# Reviewing a minibinder against an octopus F5/8 type C domain

The surface this binder covers is made mostly of loops, with aromatic side chains and acidic groups around a short glycine stretch. It belongs to an F5/8 type C domain-containing protein from Octopus, and the binder is a helical minibinder of 71 residues. Every structure and outcome here is computed, and none is measured.

Target sequence: MCSLIQDKTRVRVSSVLNRDVKQFGKSGLFDCRDDTCWNSSEGTPQWILVDLGIQAEIKEIAISFQGGFAGKDCWIETSSSVNSNELKYLCKFYPEDNSTLQIFPLKESPTAQLIKIVFHTSTDFYGRIIVYKLDIIGVDLTEK

Starting binder: NERFERKVRKYLAKISMNLDKIEEVQDLLSDPGISEEEREIYEEALARVEEFLRELVEEFMEFIREYLRSQ

Predicted structure:
């Protein structure tokens, strides 16, 4: 079981604070896991859409927020298709409002290529989300 | 070095966001029309942001101290 984030992984996000993609954009979710972040703009919901570029059995999501800007009522959608219109609800999760790395095991371990993490509400009054790290842990199902 | 400067900018950005949030919550608290329930919520939020800011500043100072030791 290992990180499913690879060079072929592609990410889209709902918004970026002040449209400053370089400082607050999605690239900060995976590079140098200690010192980068995604900062959303105001409003709800906010989301991260991950295309793994492979089919995988998803075991857990690891995520750290900035305390005060954490997801509150959150859920996960997945699809084995590359078409985001085919995303299906999987489960809810409720992060704690702090900056620790939090692990959310996925009970059913779905097979997927697309994972959408939806922050329906935030611990921030204006809906902002700050994510320092996001990792997706599971089993690569590519033939072998 | 570029990695050090990048981490310093990230810490300063995080600190700035927390300072902005403190100001935002203080502005909410300054409205005489808020309810007692709203006041309690905002006061709790302010205390939590202050705690998050303190933790962040301590982390930043430790990062600087470790960098200086490596020089």

At the start, binder helix 1 runs from the target's D35, past Y132 and F69, to D124 and R128. Helix 2 lies against the target's F125, G67, G68 and D97. Each trial mutates the baseline, meaning the best design so far. Mutations always name binder residues.

## Trial 1: E24->D

With E24->D, affinity for the target will probably stay put, so the baseline stands. On helix 1, E24 forms a salt bridge with the target's R128 but sits near the like charge of its D124. The shorter aspartate keeps the bridge, avoids that close approach and touches the target's Y126. The tidier arrangement brings no clear gain.

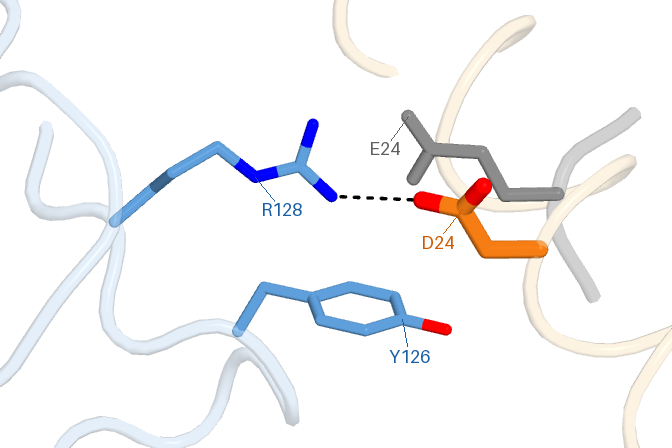
E24->D beside the target's Y126 and R128, with the old side chain in gray, the new one in orange and target residues in blue. Only one of the repeated predictions is pictured each time, with dashes for its possible hydrogen bonds; the discussion ignores those that don't recur across predictions.

## Trial 2: R3->Y/V25->L/L28->F

What R3->Y/V25->L/L28->F produces is weaker predicted binding, and the variant is dropped. All lie on helix 1: R3 has no stable contact, V25 grazes the target's F125, and L28 rests against that ring. The variant has no reliable placement on the target. Larger side chains may crowd F125, but no single mutation can be blamed.

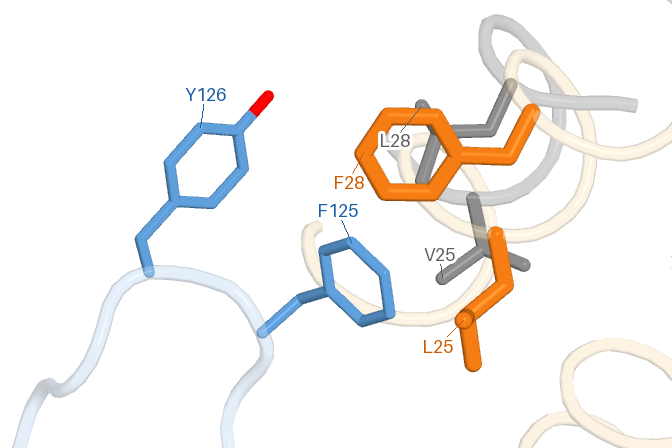
L28->F and V25->L near the target's F125 and Y126.

## Trial 3: R6->F/A13->F/A45->L

For R6->F/A13->F/A45->L, the computed call is weakened binding relative to the baseline. The set removes R6's salt bridge with the target's D35 and adds bulk where A13 skims the target's Q23 and A45, on helix 2, meets its F125. No dependable complex emerges, so lost charge pairing cannot be separated from crowding.

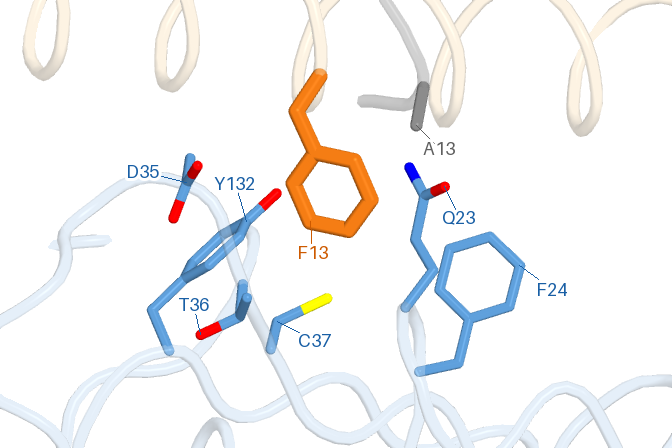
A13->F among the target's Q23, F24, D35 and Y132.

## Trial 4: V25->A

If V25->A is made, affinity will probably fall. Valine only brushes the target's F125, yet trimming it leaves the binding mode uncertain. So light a contact hardly explains the loss; the branched side chain may also support the binder's own packing around that ring.

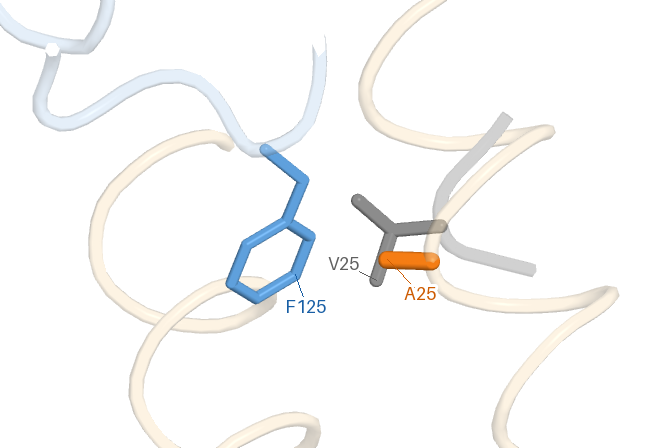
V25->A next to the target's F125.

## Trial 5: F52->K

F52->K yields weaker predicted binding. On helix 2, F52 lies against the target's G67, G68 and D97, while the lysine variant finds no convincing position. Glycines leave the backbone exposed, and a flat ring plausibly covers it better than a flexible charged chain, even with an aspartate nearby.

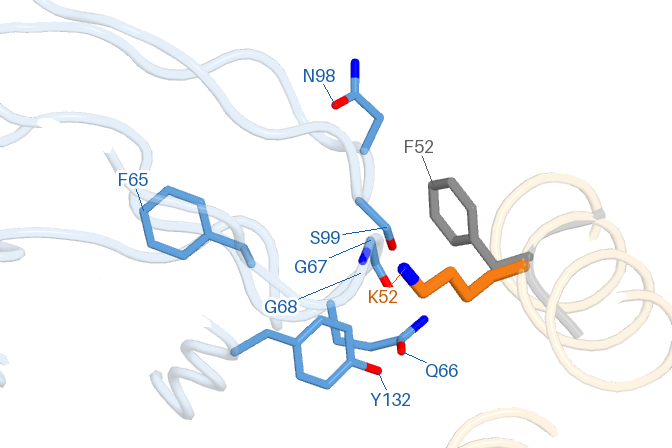
F52->K, laid onto the earlier design's pose, near the target's Q66, G67, G68 and N98.

## Trial 6: R3->I

The prediction for R3->I is essentially unchanged binding, and the baseline stays. Neither residue holds a lasting contact from the start of helix 1, which suggests that this position contributes little to the interface.

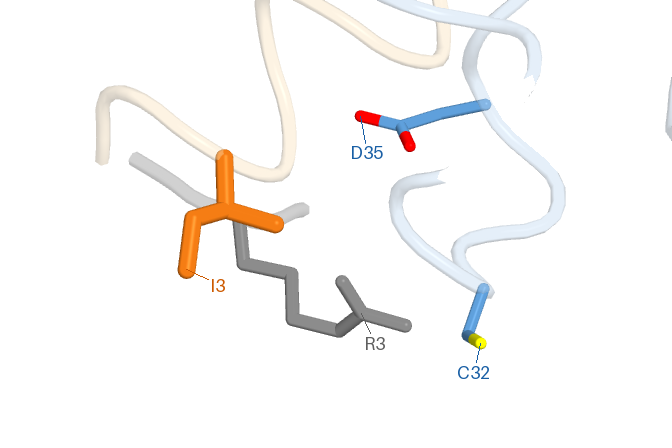
R3->I near the target's C32 and D35.

## Trial 7: F52->V

In the event of F52->V, affinity will probably decrease. The ring over the target's G67, G68 and D97 is gone, and the complex can no longer be modelled with confidence. Valine is hydrophobic too, so this site seems to need breadth and reach as well.

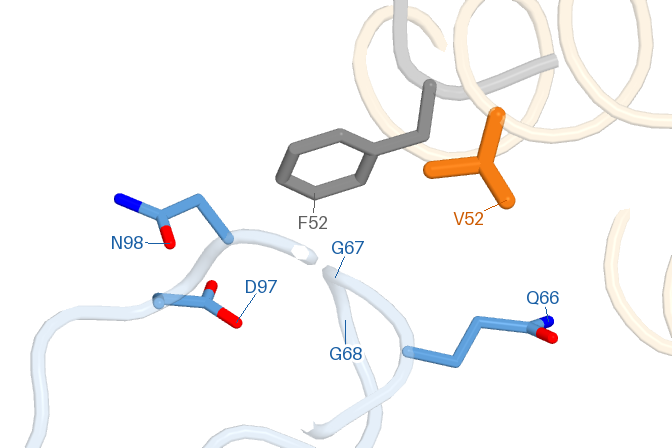
F52->V opposite the target's G67, G68, D97 and N98.

## Trial 8: K14->R

What K14->R produces is much tighter predicted binding, and it becomes the baseline. On helix 1, lysine leans on the target's Y132. Arginine keeps that contact, adds packing against the target's Q66 and hydrogen-bonds to Q66 through its own backbone. The charge is the same, so fuller coverage of this patch is the likely benefit. Elsewhere, binder E24 meets the target's Y126, and binder R48 bonds to the backbone of the target's D97.

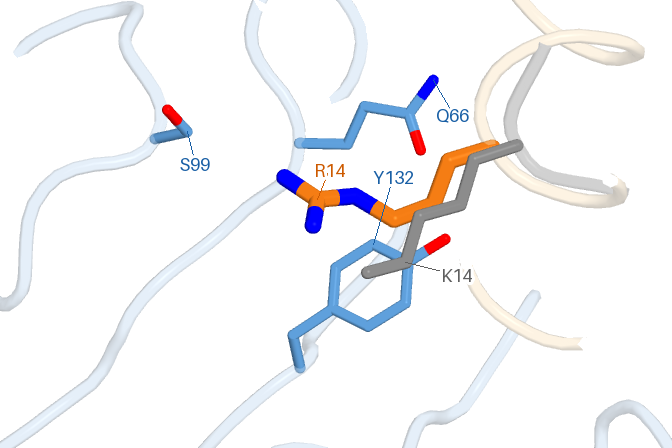
K14->R with the target's Q66, S99 and Y132.

## Trial 9: R3->K/E24->N/Y42->W

R3->K/E24->N/Y42->W is computed to bind far more weakly than the baseline. Position 3 still just reaches the target's D35, and W42 on helix 2 contacts the target's F125 as tyrosine does. Neutral N24 keeps the target's Y126 but loses the salt bridge to its R128, which pairs with binder D20 instead. Binder A45 also leaves F125. The lost charge and the larger ring are both suspects.

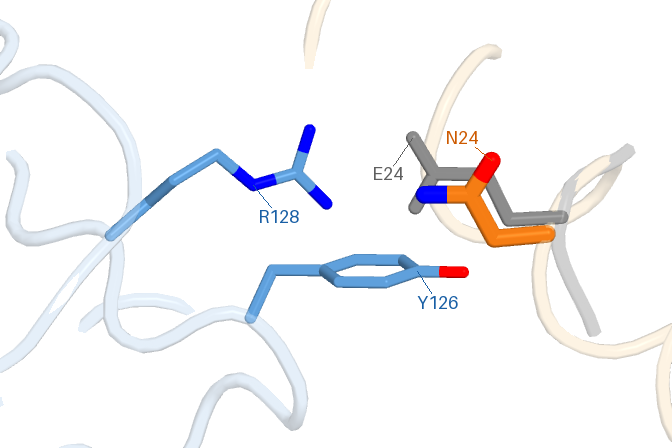
E24->N beside the target's Y126 and R128.

## Trial 10: K21->W/E24->D/A45->Y

With K21->W/E24->D/A45->Y, affinity will probably drop sharply. K21, on helix 1, bonds to the backbone of the target's G68, lies along its F69 and pairs with its D124. Tryptophan cannot supply that charge, and tyrosine adds bulk where A45 meets the target's F125. No trustworthy pose results. E24->D alone is neutral in trial 1, so suspicion falls on the aromatics.

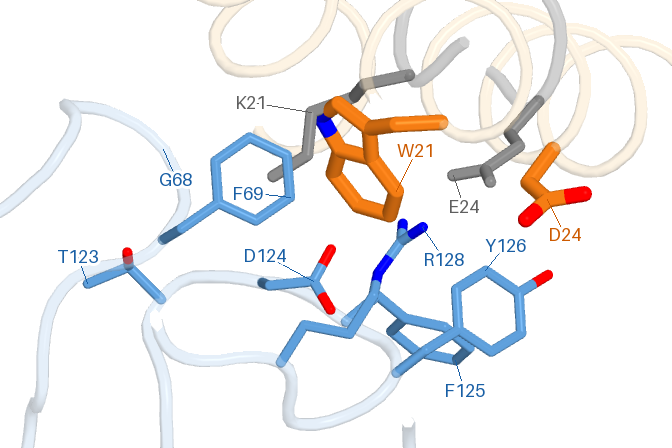
K21->W and E24->D among the target's G68, F69, D124, Y126 and R128.

## Trial 11: V49->Q

V49->Q gives tighter predicted binding and joins R14 in the baseline. Valine on helix 2 makes no persistent contact, whereas glutamine hydrogen-bonds to the backbone of the target's G67. A longer polar side chain appears to suit this exposed main chain, and the gain comes even though binder E24 loses touch with the target's Y126.

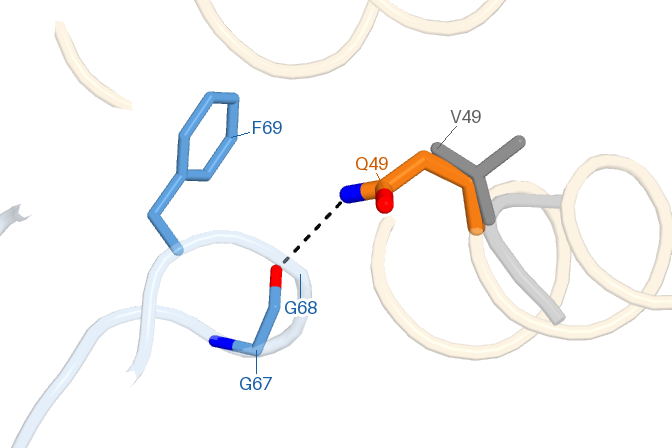
V49->Q facing the target's G67, G68 and F69.

## Trial 12: F52->W

The computed call on F52->W is no real change, so phenylalanine stays. In this baseline F52 covers the target's G67, G68, D97 and N98, and tryptophan covers the same residues. That fits a preference for a broad ring, with no reward for extra size.

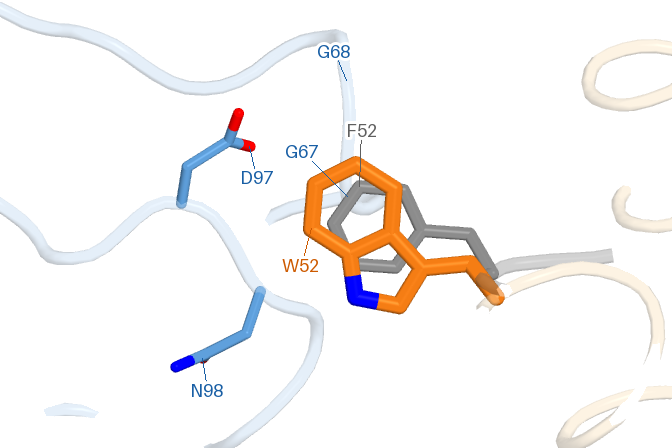
F52->W over the target's G67, G68, D97 and N98.

## Trial 13: Y42->R

Given Y42->R, affinity will probably hold steady, and the baseline is retained. Tyrosine sits against the target's F125, while arginine only grazes it. Binder A13 meanwhile picks up the target's F24. Either that compensates, or the aromatic contact at position 42 is dispensable.

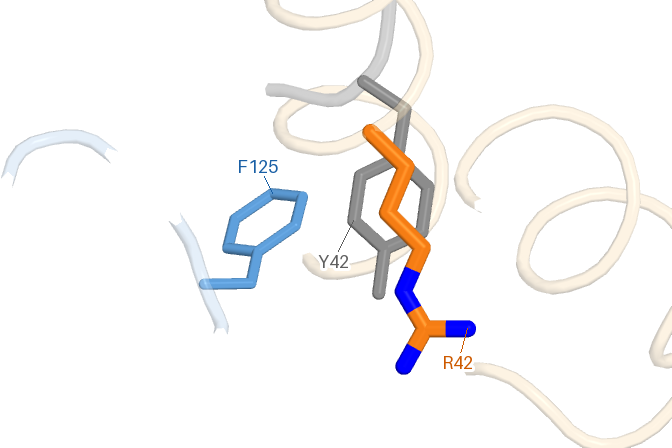
Y42->R beside the target's F125.

## Trial 14: R14->F/K21->E/F52->Y

What R14->F/K21->E/F52->Y produces is far weaker predicted binding. It replaces the arginine bonded to the target's Q66 and Y132, reverses the charge facing the target's D124, and adds a hydroxyl to the ring over its glycines. The variant cannot be placed reliably. Repulsion from D124 is plausible, but none of these mutations is tested alone.

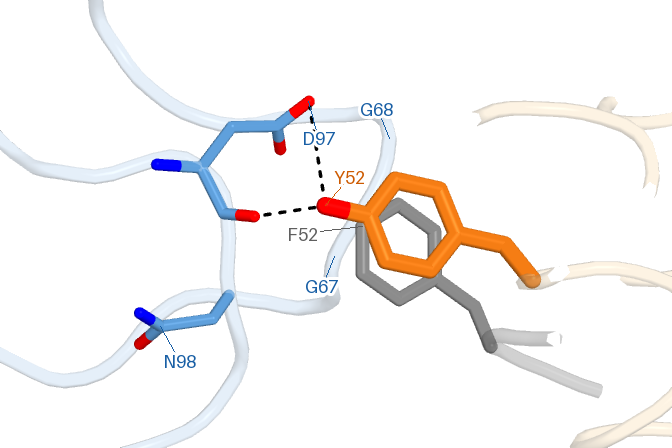
F52->Y near the target's G67, G68, D97 and N98.

## Trial 15: V25->I

V25->I leaves predicted binding about level with the baseline and is not kept. Isoleucine, like valine, makes only glancing contact with the target's F125. Together with the alanine result, this suggests that valine's bulk is useful and a little more adds nothing.

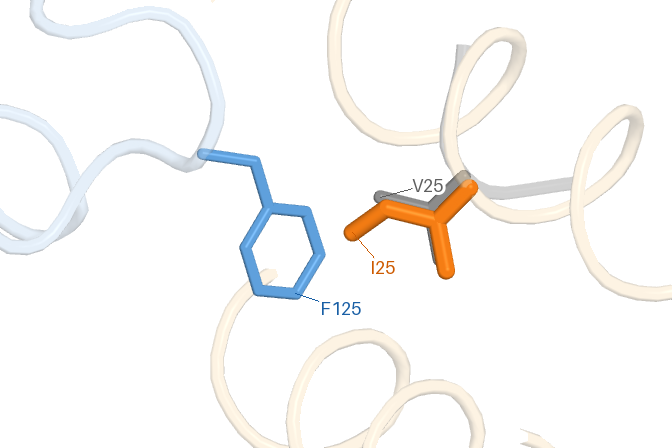
V25->I next to the target's F125.

## Trial 16: R6->Q/N18->D/E24->D

With R6->Q/N18->D/E24->D, affinity will probably increase, and the whole set enters the baseline. Q6 gives up the salt bridge with the target's D35. Also on helix 1, D18 turns a faint contact with the target's Q66 into a hydrogen bond, a natural pairing of carboxylate and amide.

D24 keeps the target's R128, gains its Y126 and avoids its D124, while binder K21 adds a bond to the backbone of the target's T123. Since E24->D is neutral alone on the starting design, D18 is an attractive explanation, though the credit cannot be assigned.

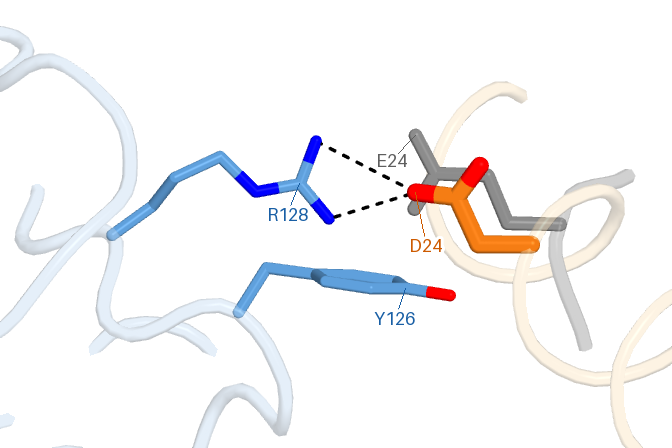
E24->D with the target's Y126 and R128.

## Trial 17: R14->S/D18->L/Q49->Y

R14->S/D18->L/Q49->Y is predicted to weaken binding greatly. Serine keeps a hydrogen bond to the target's Y132 but loses the packing there and the hold on its Q66. L18 trades its own Q66 bond for contact with the target's F69. Y49 abandons the target's G67 backbone and scarcely reaches its T123.

The binder shifts, gaining contacts with the target's D35 and Q23 while binder M17 leaves the target's L17. These peripheral gains apparently cannot replace the central contacts lost together.

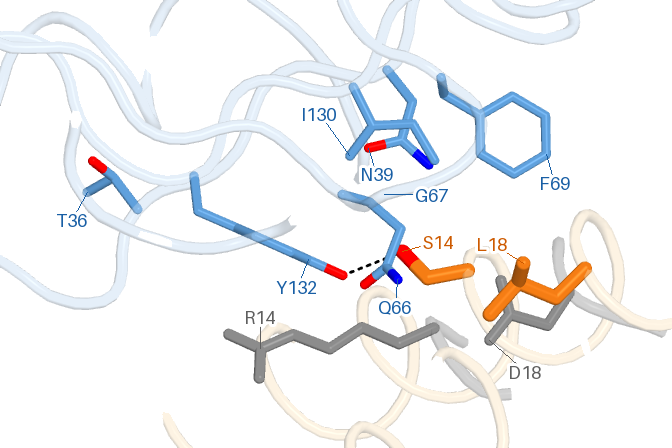
R14->S and D18->L among the target's Q66, G67, F69, I130 and Y132.

## Trial 18: M17->F

Should M17->F be made, affinity will probably decline. On helix 1, methionine nestles among the target's L17, F69 and I130. Phenylalanine keeps these and adds the target's N39, so the contacts alone do not explain the loss. A flexible chain may fit this hydrophobic patch better than a rigid ring.

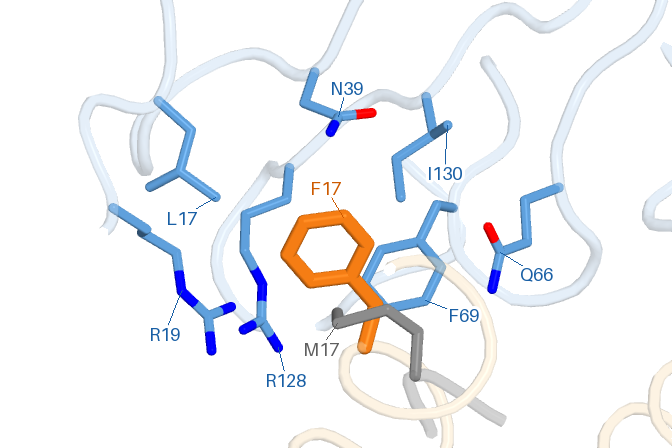
M17->F among the target's L17, N39, F69 and I130.

## Trial 19: R14->I

What R14->I produces is roughly unaltered predicted binding, so arginine stays. Isoleucine loses the hydrogen bonds but packs against the target's C37, Q66, I130 and Y132. Binder K7 and K10 also gain contacts along the target's D34 to T36. Close packing can apparently stand in for charge and hydrogen bonding here.

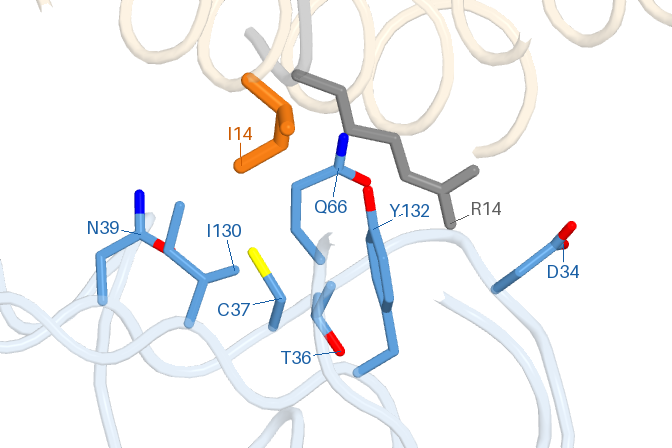
R14->I among the target's T36, Q66, I130 and Y132.

## The resulting design

The best design is the baseline from trial 16, carrying R6->Q/K14->R/N18->D/E24->D/V49->Q. It is predicted to bind far better than the start, with a confidently modelled interface.

Final binder: NERFEQKVRKYLARISMDLDKIEDVQDLLSDPGISEEEREIYEEALARQEEFLRELVEEFMEFIREYLRSQ

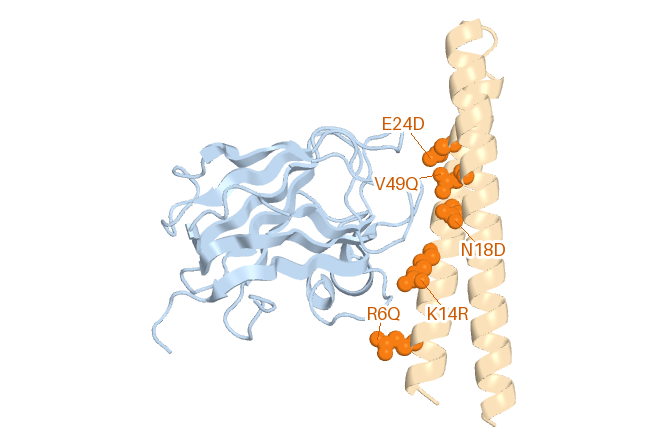
The whole final complex, with the target in pale blue, the binder in pale orange and side chains that differ from the start as orange spheres.

## What this target wants

On helix 1, the predictions favor a residue at 14 that covers the target's Q66 and Y132, with arginine and isoleucine performing alike. They prefer methionine to phenylalanine at 17, against the target's L17, F69 and I130. The favored design also has D18 bonding to the target's Q66, K21 to its G68 and T123 backbone, and an acid at 24 facing its R128, although the evidence for needing these comes from combined mutations.

On helix 2, they favor glutamine at 49 for the target's G67 backbone and phenylalanine or tryptophan at 52 over its glycines, with R48 holding the target's D97 in the final model. Around the target's F125, they support valine or isoleucine at binder position 25, alongside I41 and a small A45. Positions 3 and 42 appear more forgiving, and the salt bridge from position 6 can be given up.

The predictions argue against alanine at 25, lysine or valine at 52, and phenylalanine at 17. More tentatively, they discourage extra bulk around the target's F125, replacing binder K21, and removing the contacts with the target's Q66 and G67 together.